# Fitting a minibinder to a Bacteroidota DNA repair protein

How can a small protein cover an oily patch while accommodating the charges around it? The target, a DNA repair protein from Bacteroidota, poses this problem with a largely helical site where nonpolar side chains lie among lysine, arginine and aspartate. All structures and outcomes here are computed, and none comes from a binding measurement.

Target sequence: METLQIQNDLLNISEIKISYQPKFKASERPQISCSKQGYEIMKAYWNVDTIAFQEEFKILLLNRNNRLLGVYHVGTGGMSGVVVDAKLVFCAALKAAASSIMLFHNHPSGNLKPSTADIQITNRLVQIGKFMDMPILDHIIITPDDGYYSFADEGLI

Starting sequence of the 80-residue binder: SSLMEAVRDYLKYLLARAMKLKDDDEELVEILVTVAINAVEGRIDGAIRIAESAEKNAKSEEAKEIIREAKDVLKEYRNS

Structure prediction before any mutation:
């Protein structure tokens, strides 16, 4: 049982599905230089059927020129919120050959303010990202409404 | 600390080696990421135990050597 659990965890990299569902032309692959650009890309990508329904945690994977390499869906929340597995975040980044990461999650309620848990997971991922030389550039909270909260814009990153 | 920074740099070096293996050992990469996360969060004994278990089950001698080097740098850090 423990061996099977360990093996399943170790095989998660091969099951990581990094998607790029661009609403952009291939020749205009986005280069993200600020929080708003990241927000616009992820809001357009986000499933309209789930954004008001459940918490989801997703990441944008960027190269050294801040061009989008892919999107990875890290987790979906239950009744007590989304659980983020840091291993999956950084394995996805390695699989994509990413240089940096932007974090995203939604608040179905429309409340843009980060929770204490949001702040704690952000700080944890930032610390790991520094160690791994794959910095977390921002954490952006979105809602079903227009607008976003950016940890970087608010000085939390 | 400067000692943990040296561990970080060496683990990054080992990750780069793992990514270059001809047969692209995904299990090895995941092991090294897990070891690094435990190390950065101060769970050095846990990181060593993960490396020890992985060394025993490694697919190739190259993977085993990389894991052993990760284990050894962490043991040296613990003893310093």
């Amino acid at each position: 049982m423990e061996t099977l659990q360990i093996q399943n965890d170790l095989l998660n990299i091969s099951e990581i599905k990094i998607s790029y569902q661009p609403k952009f032309k291939a020749s205009e692959r986005p280069q993200i230089s600020c929080s708003k650009q990241g927000y616009e890309i992820m809001k357009a990508y986000w499933n309209v059927d789930t954004i008001a329904f459940q918490e989801e945690f997703k990441i944008l994977l960027l190269n050294r020129n801040n061009r989008l390499l892919g999107v990875y869906h890290v987790g979906t929340g239950g009744m007590s919120g989304v659980v983020v597995d840091a291993k999956l975040v950084f394995c996805a980044a390695l699989k994509a050959a990413a240089s940096s990461i932007m974090l995203f999650h939604n608040h179905p309620s429309g409340n843009l303010k980060p929770s204490t848990a949001d702040i704690q997971i952000t700080n944890r991922l930032v610390q790991i990202g520094k160690f791994m030389d794959m910095p977390i550039l921002d954490h952006i909270i979105i809602t079903p409404d227009d607008g976003y909260y950016s940890f970087a814009d608010e000085g939390l990153i | 600390s400067s000692l943990m920074e040296a561990v970080r740099d060496y683990l990054k070096y080992l990750l780069a080696r793992a990514m270059k293996l001809k047969d692209d050992d995904e299990e090895l990469v995941e092991i090294l990421v897990t070891v690094a996360i435990n190390a950065v969060e101060g769970r050095i004994d846990g990181a060593i135990r993960i490396a020890e278990s992985a060394e025993k089950n490694a697919k190739s001698e190259e993977a085993k050597e990389i894991i052993r080097e990760a284990k050894d740098v962490l043991k040296e850090y613990r003893n310093s």

Each trial makes one or more substitutions in the reference, the best binder so far.

## Helix 2 and its neighbors

Trial 1. I31Y replaces a helix 2 isoleucine with no steady target contact. Where does the variant stand in predicted binding?

Prediction: Far behind the reference. Tyr31 makes no steady contact either. Binder Met19 reaches target Leu94, but binder Met4 and Glu30 lose target Phe131 and Lys87, respectively. The bulky ring may disturb the interface indirectly.

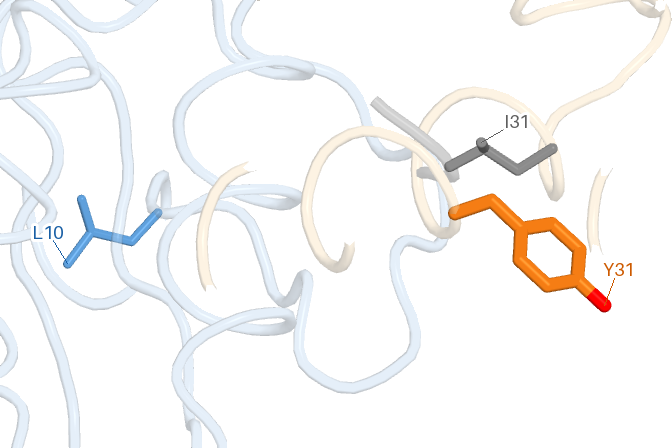
I31Y near target Leu10, with the old side chain gray, the new one orange and the target blue. Throughout, dashed lines are the polar contacts of just the one model drawn; the text follows the consensus of the predictions, so the two can differ.

Trial 2. I37L changes a helix 2 residue resting against target Ala86, Lys87 and Ile128. Does it weaken predicted binding?

Prediction: Yes, greatly. No reliable pose emerges. Leucine matches isoleucine in size but branches farther from the backbone, so shape probably matters here.

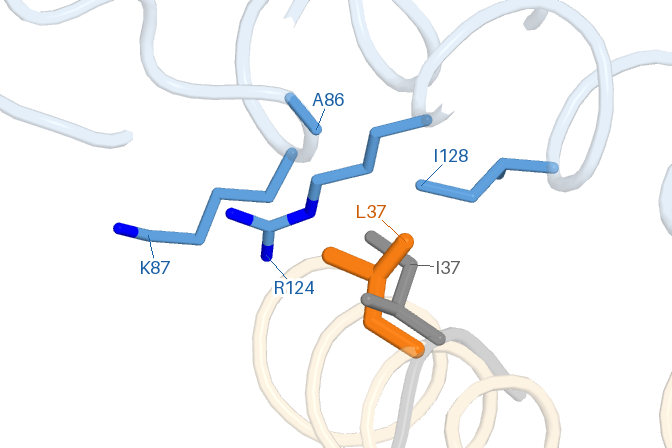
I37L with target Ala86, Lys87, Arg124 and Ile128.

Trial 3. Consider E41L, which replaces the helix 2 glutamate salt-bridged to target Arg124. Does it raise, lower or preserve predicted binding?

Prediction: Lowers it sharply. The binder's placement becomes uncertain, plausibly because leucine cannot pair with the arginine's charge.

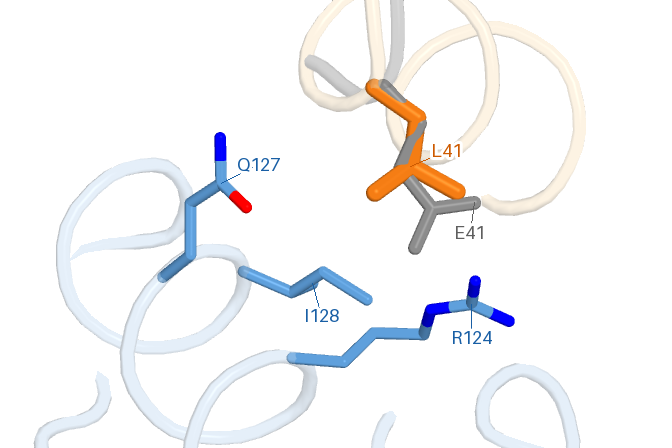
E41L with target Arg124, Gln127 and Ile128.

Trial 4. R8I (helix 1) and A36V (helix 2) alter residues touching target Phe131, while I37V shortens the side chain against target Ala86, Lys87 and Ile128. Upgrade or downgrade?

Prediction: A large downgrade, with no dependable pose. Valine may underfill position 37, but the substitutions cannot be judged separately.

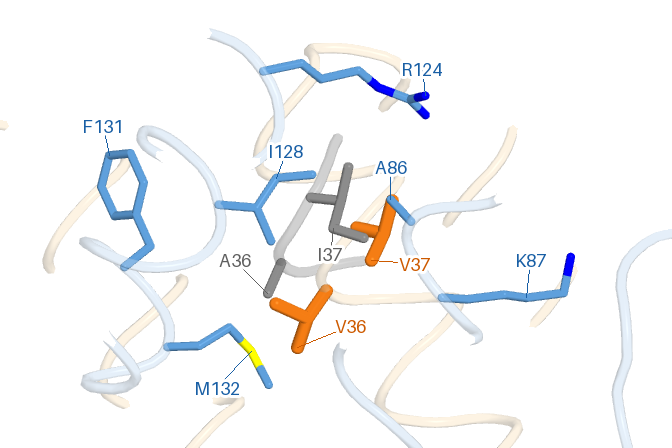
I37V and A36V with target Ala86, Lys87, Arg124, Ile128, Phe131 and Met132.

## Helix 1 and the charged rim

Trial 5. Y13E replaces a helix 1 tyrosine with no lasting target contact. How does the variant compare with the reference?

Prediction: Ahead, and Y13E is carried forward. Glu13 also stays clear of the target, yet binder Arg8 gains a hydrogen bond to the backbone of target Phe131, and binder Met19 meets target Leu94. The effect appears indirect, and its cause is unclear.

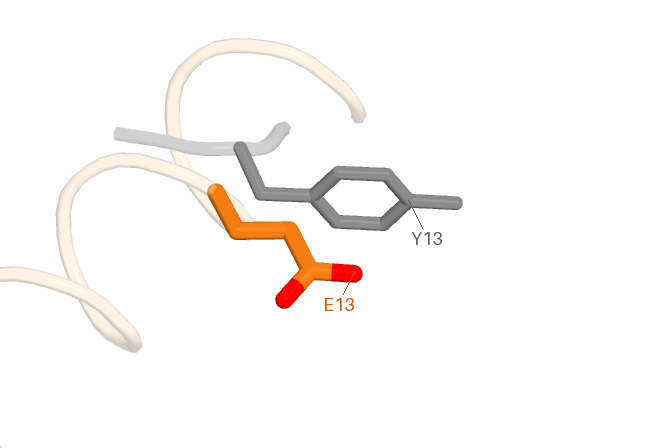
Y13E, with no target residue near enough to draw.

Trial 6. In helix 2, E30A trims a side chain touching target Cys91, and E41D shortens the salt-bridge partner of target Arg124. Is predicted binding weaker?

Prediction: Yes, much weaker. Ala30 touches target Ile13 and Asp41 keeps the bridge. Despite new contacts elsewhere, binder Arg8 loses its hydrogen bond and binder Val33 leaves target Lys87. The shorter side chains may seat the binder differently.

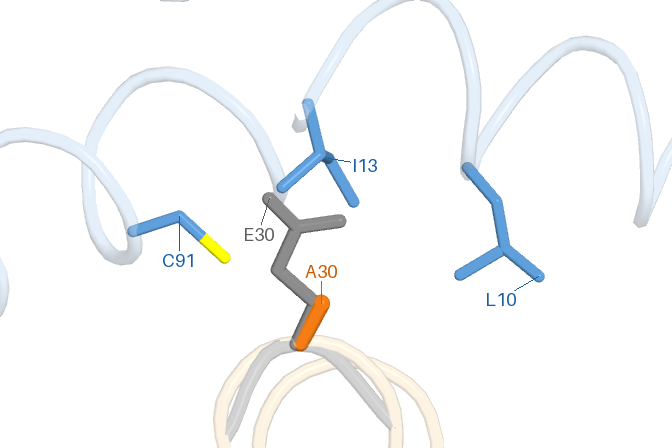
E30A with target Leu10, Ile13 and Cys91, the old binder overlaid on the new pose.

Trial 7. Consider R8F with E41D. Binder Arg8 lies against target Phe131 and hydrogen-bonds to its backbone, while binder Glu41 pairs with target Arg124. Does predicted binding rise, fall or hold?

Prediction: It falls steeply. Phe8 still touches target Phe131, and Asp41 retains the bridge. The ring's inability to donate that hydrogen bond, the acid's shorter reach, or both could be responsible.

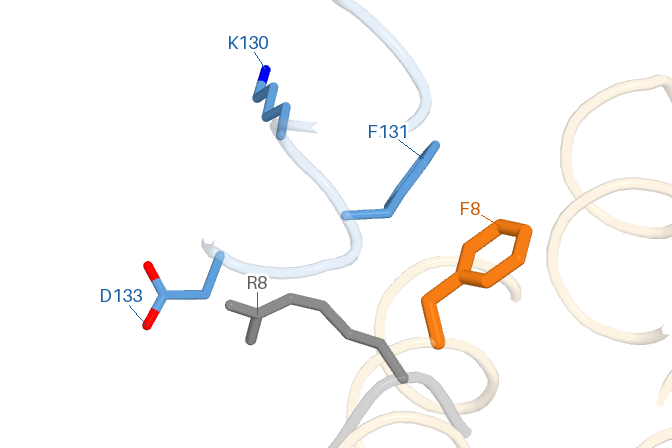
R8F with target Lys130, Phe131 and Asp133.

Trial 8. R8E reverses the charge of the arginine bonded to target Phe131, and D23Q changes a loop residue without steady target contact. Is this an upgrade or a downgrade?

Prediction: A major downgrade. Glu8 touches target Phe131 without the hydrogen bond, and Gln23 adds no contact. The pose shifts, bringing binder Lys12 onto that ring as binder Leu11 leaves it. An acid may also sit poorly near target Asp133.

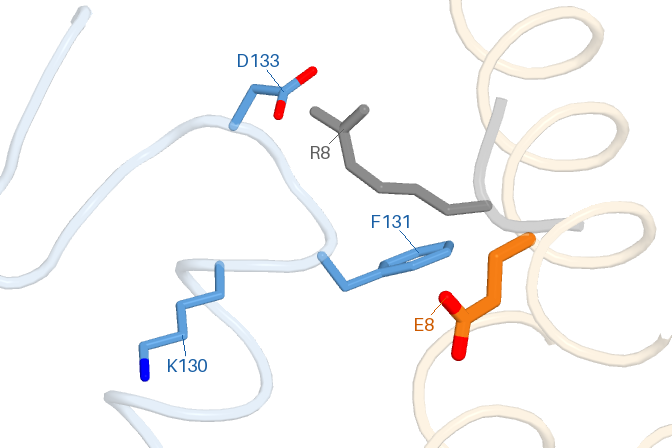
R8E with target Lys130, Phe131 and Asp133.

Trial 9. R8Y puts a phenol in place of the same hydrogen-bonding arginine, and D23A trims the noncontacting loop aspartate. Where does this pair stand?

Prediction: Behind the reference. Ala23 stays off the target, while binder Val33 gains target Met132. Tyr8 keeps the Phe131 contact but lacks the backbone bond, which may account for the decline.

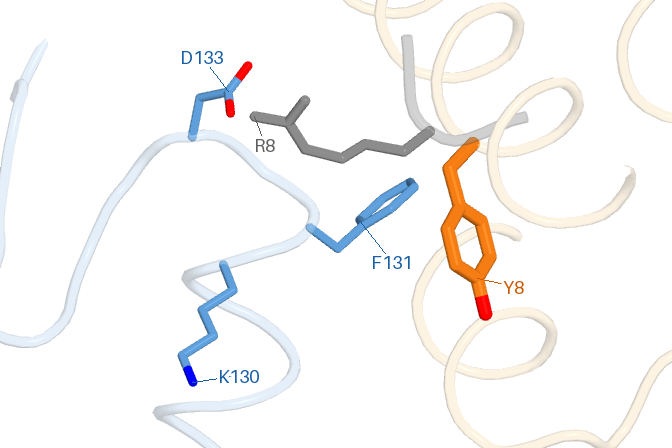
R8Y with target Lys130, Phe131 and Asp133.

## The nonpolar center

Trial 10. L15V shortens a helix 1 residue touching target Met132. Does it make a weaker predicted binder?

Prediction: Yes, far weaker. Val15 only grazes target Leu94, binder Arg8 loses its hydrogen bond, and binder Leu11 leaves target Phe131. Valine seems too short to support this part of the interface.

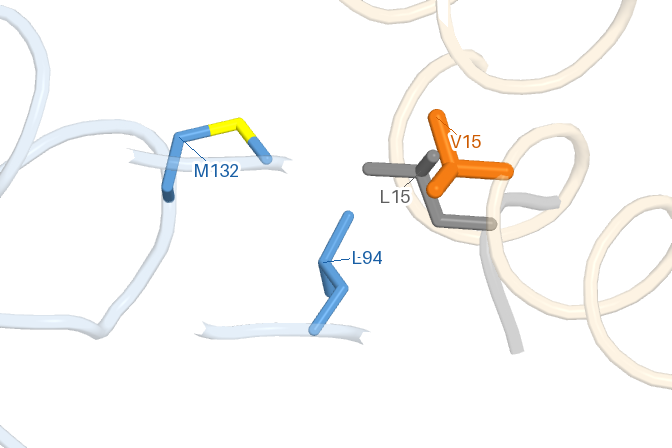
L15V with target Leu94 and Met132.

Trial 11. Consider L15M, E26D and A36I. Binder Leu15 touches target Met132, Glu26 in helix 2 forms a salt bridge with target Lys95, and Ala36 meets target Phe131. Do they raise, lower or preserve predicted binding?

Prediction: They raise it, and all three enter the reference. Met15 contacts target Leu94, Asp26 trades the bridge for contact with target Ile13, and Ile36 spans target Phe131 and Met132. Fuller nonpolar coverage may help, though no single substitution can take the credit.

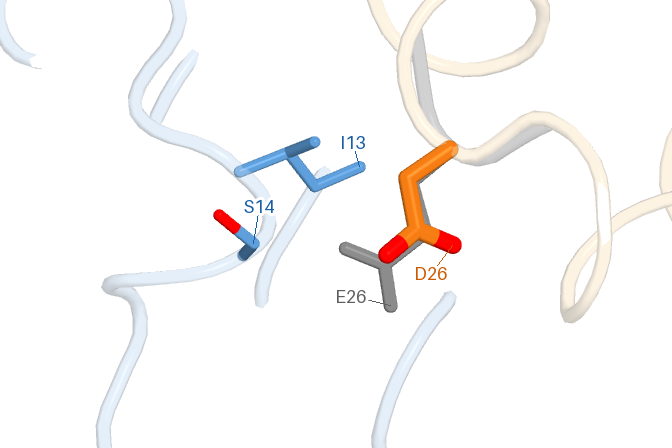
E26D with target Ile13 and Ser14, the old binder overlaid on the new pose.

Trial 12. R8E, V33A and V40H come together. Binder Arg8 now bonds to the backbones of target Lys130 and Phe131. In helix 2, Val33 touches target Lys87 and Cys91, while Val40 contacts target Gln127, Ile128 and Phe131, its backbone bonding to Gln127. Upgrade or downgrade?

Prediction: A severe downgrade. No convincing complex forms, perhaps because polar anchoring and nonpolar fit are disturbed together.

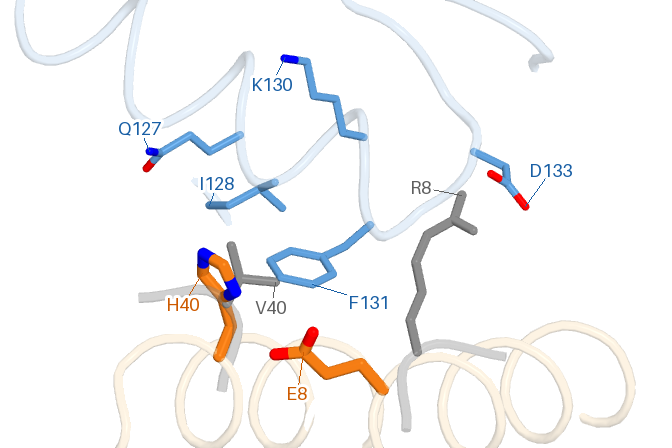
V40H and R8E with target Gln127, Ile128, Lys130, Phe131 and Asp133.

Trial 13. R8M and V40A alter the same arginine and valine beside target Phe131, and E27S changes a helix 2 residue currently without steady contact. How does the variant place against the reference?

Prediction: Well behind, by a large margin. Met8 and Ala40 retain only target Phe131, without their predecessors' hydrogen bonds, and Ser27 contributes no contact. Binder Glu30 also loses its salt bridge to target Lys87. The interface probably loosens in several places.

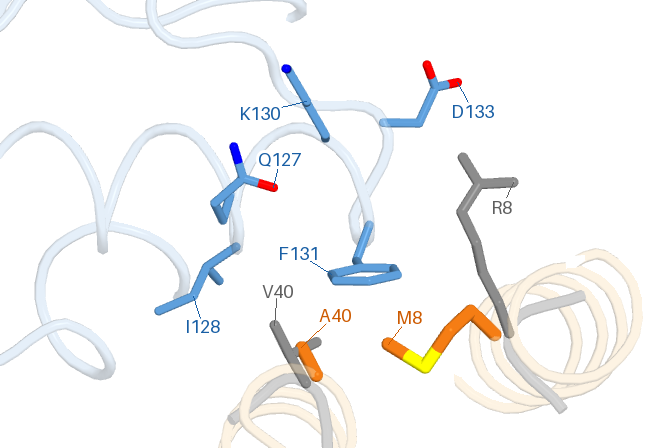
V40A and R8M with target Gln127, Ile128, Lys130, Phe131 and Asp133.

## Around target Lys87, Arg124 and Met132

Trial 14. T34R lengthens a helix 2 residue that brushes target Lys87, and R43Q removes a loop charge near the like-charged target Arg124. Is predicted binding weaker?

Prediction: No, about unchanged, and the reference stays. Arg34 rests against target Lys87, Gln43 has no steady contact, and binder Asp26 hydrogen-bonds to target Ser14. These changes may be minor or may cancel.

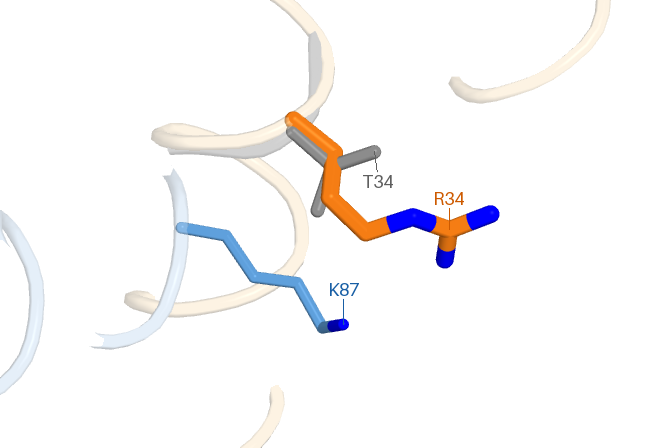
T34R with target Lys87.

Trial 15. Consider E30A with E41M, replacing the glutamates salt-bridged to target Lys87 and Arg124. Does predicted binding rise, fall or hold?

Prediction: It drops heavily. Ala30 keeps a contact with target Ile13, and Met41 lies against target Arg124 and Ile128. Nonpolar contact apparently cannot make up for the lost charge pairs.

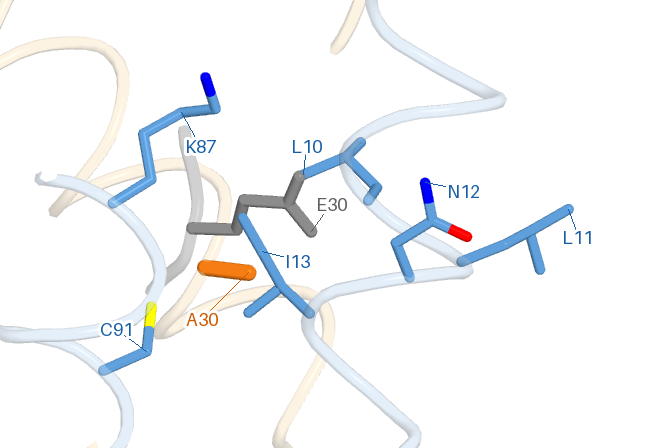
E30A with target Leu10, Leu11, Asn12, Ile13, Lys87 and Cys91.

Trial 16. K12L replaces the helix 1 lysine salt-bridged to target Asp133, and E76K reverses a helix 4 charge with no steady target contact. Upgrade or downgrade?

Prediction: An upgrade, and both are kept. Leu12 settles against target Met132, while Lys76 stays off the target. Covering methionine may be worth more than the bridge, although E76K could contribute indirectly.

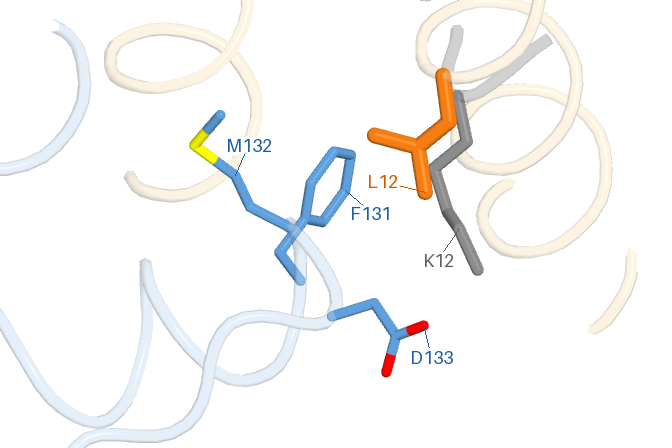
K12L with target Phe131, Met132 and Asp133.

Trial 17. R8I, V40N and E41D alter the arginine bonded to target Phe131, the valine against target Gln127, Ile128 and Phe131, and the partner of target Arg124. Where does this variant stand?

Prediction: Far behind, with no trustworthy placement. Polar asparagine may suit the oily surface poorly, but any of the substitutions could contribute.

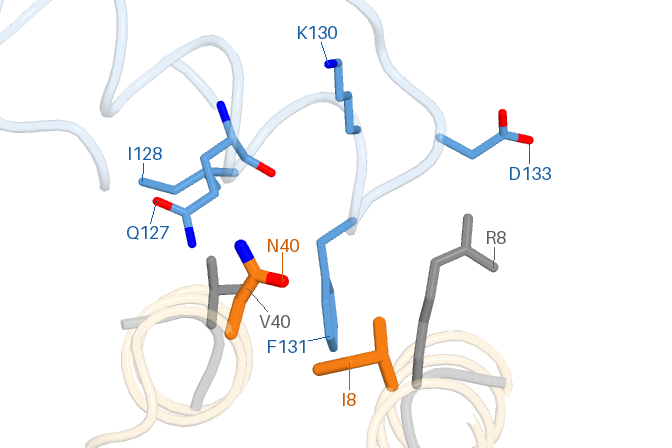
V40N and R8I with target Gln127, Ile128, Lys130, Phe131 and Asp133, the variant overlaid on the earlier pose.

Trial 18. V33L enlarges the residue touching target Lys87 and Cys91, and D72S changes a noncontacting helix 4 aspartate. Does the pair weaken predicted binding?

Prediction: Yes, weaker. Leu33 keeps its partners and adds target Phe90 and Met132, while Ser72 remains apart. The added contacts do not explain the decline; crowding or an indirect effect of D72S is possible.

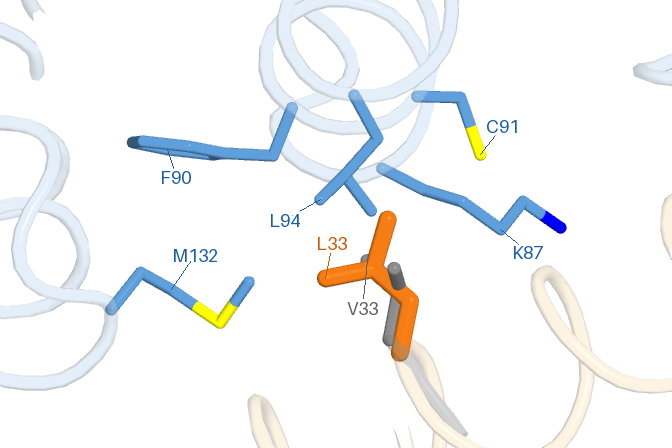
V33L with target Lys87, Phe90, Cys91, Leu94 and Met132.

Trial 19. Consider T34D, which puts an acid where threonine skims target Lys87. Does it raise, lower or preserve predicted binding?

Prediction: Roughly preserves it, so the reference stays. Asp34 touches the lysine without forming a salt bridge. Since arginine was also tolerated in trial 14, charge here seems to matter little.

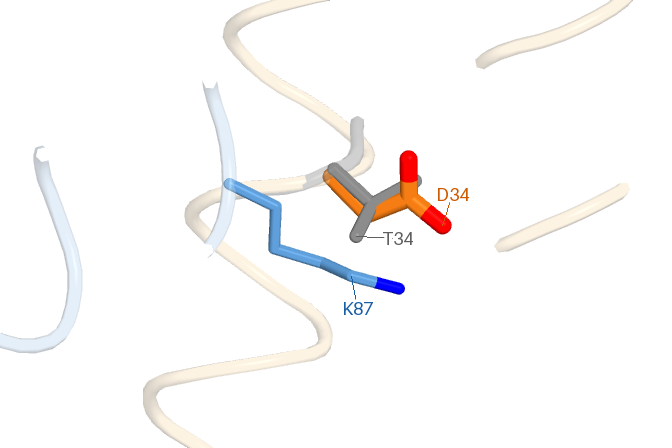
T34D with target Lys87.

## What this target wants

The best design comes from trial 16 and carries K12L, Y13E, L15M, E26D, A36I and E76K. It is predicted to bind far better than the start, with a confidently modelled interface.

Final sequence: SSLMEAVRDYLLELMARAMKLKDDDDELVEILVTVIINAVEGRIDGAIRIAESAEKNAKSEEAKEIIREAKDVLKKYRNS

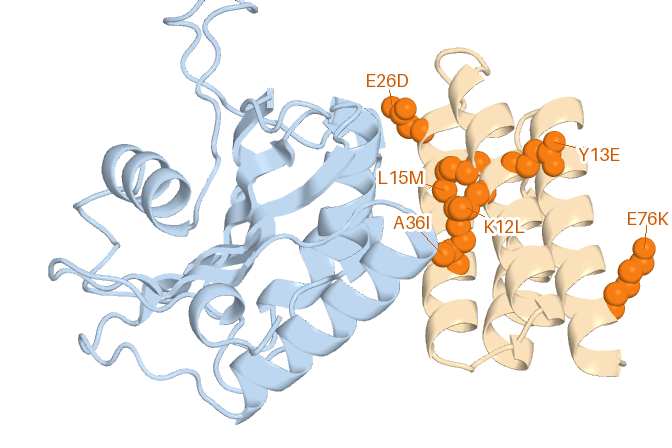
The final complex, with the target pale blue, the binder pale orange and side chains that differ from the start as orange spheres.

The predictions favor a fitted nonpolar center. Binder Met4, Leu11, Ile36 and Val40 surround target Phe131, Leu12 and Ile36 cover target Met132, and Met15 and Met19 meet target Leu94. Binder Val33 and Ile37 lie along target Lys87, with Ile37 also reaching Ile128.

At the rim, they favor binder Arg8 bonded to the target backbone, Glu30 paired with target Lys87 and Glu41 paired with target Arg124, though positions 8 and 30 are only ever changed alongside others. The bridge to target Asp133 appears dispensable, and binder position 34 tolerates either charge.

The clearest choices to avoid, on these predictions, are valine at binder position 15, tyrosine at 31, and leucine at 37 or 41. Variants with smaller or polar residues at 40 also fare badly, always in combination. Positions off the contact surface deserve attention too, as the predicted gain from Y13E shows.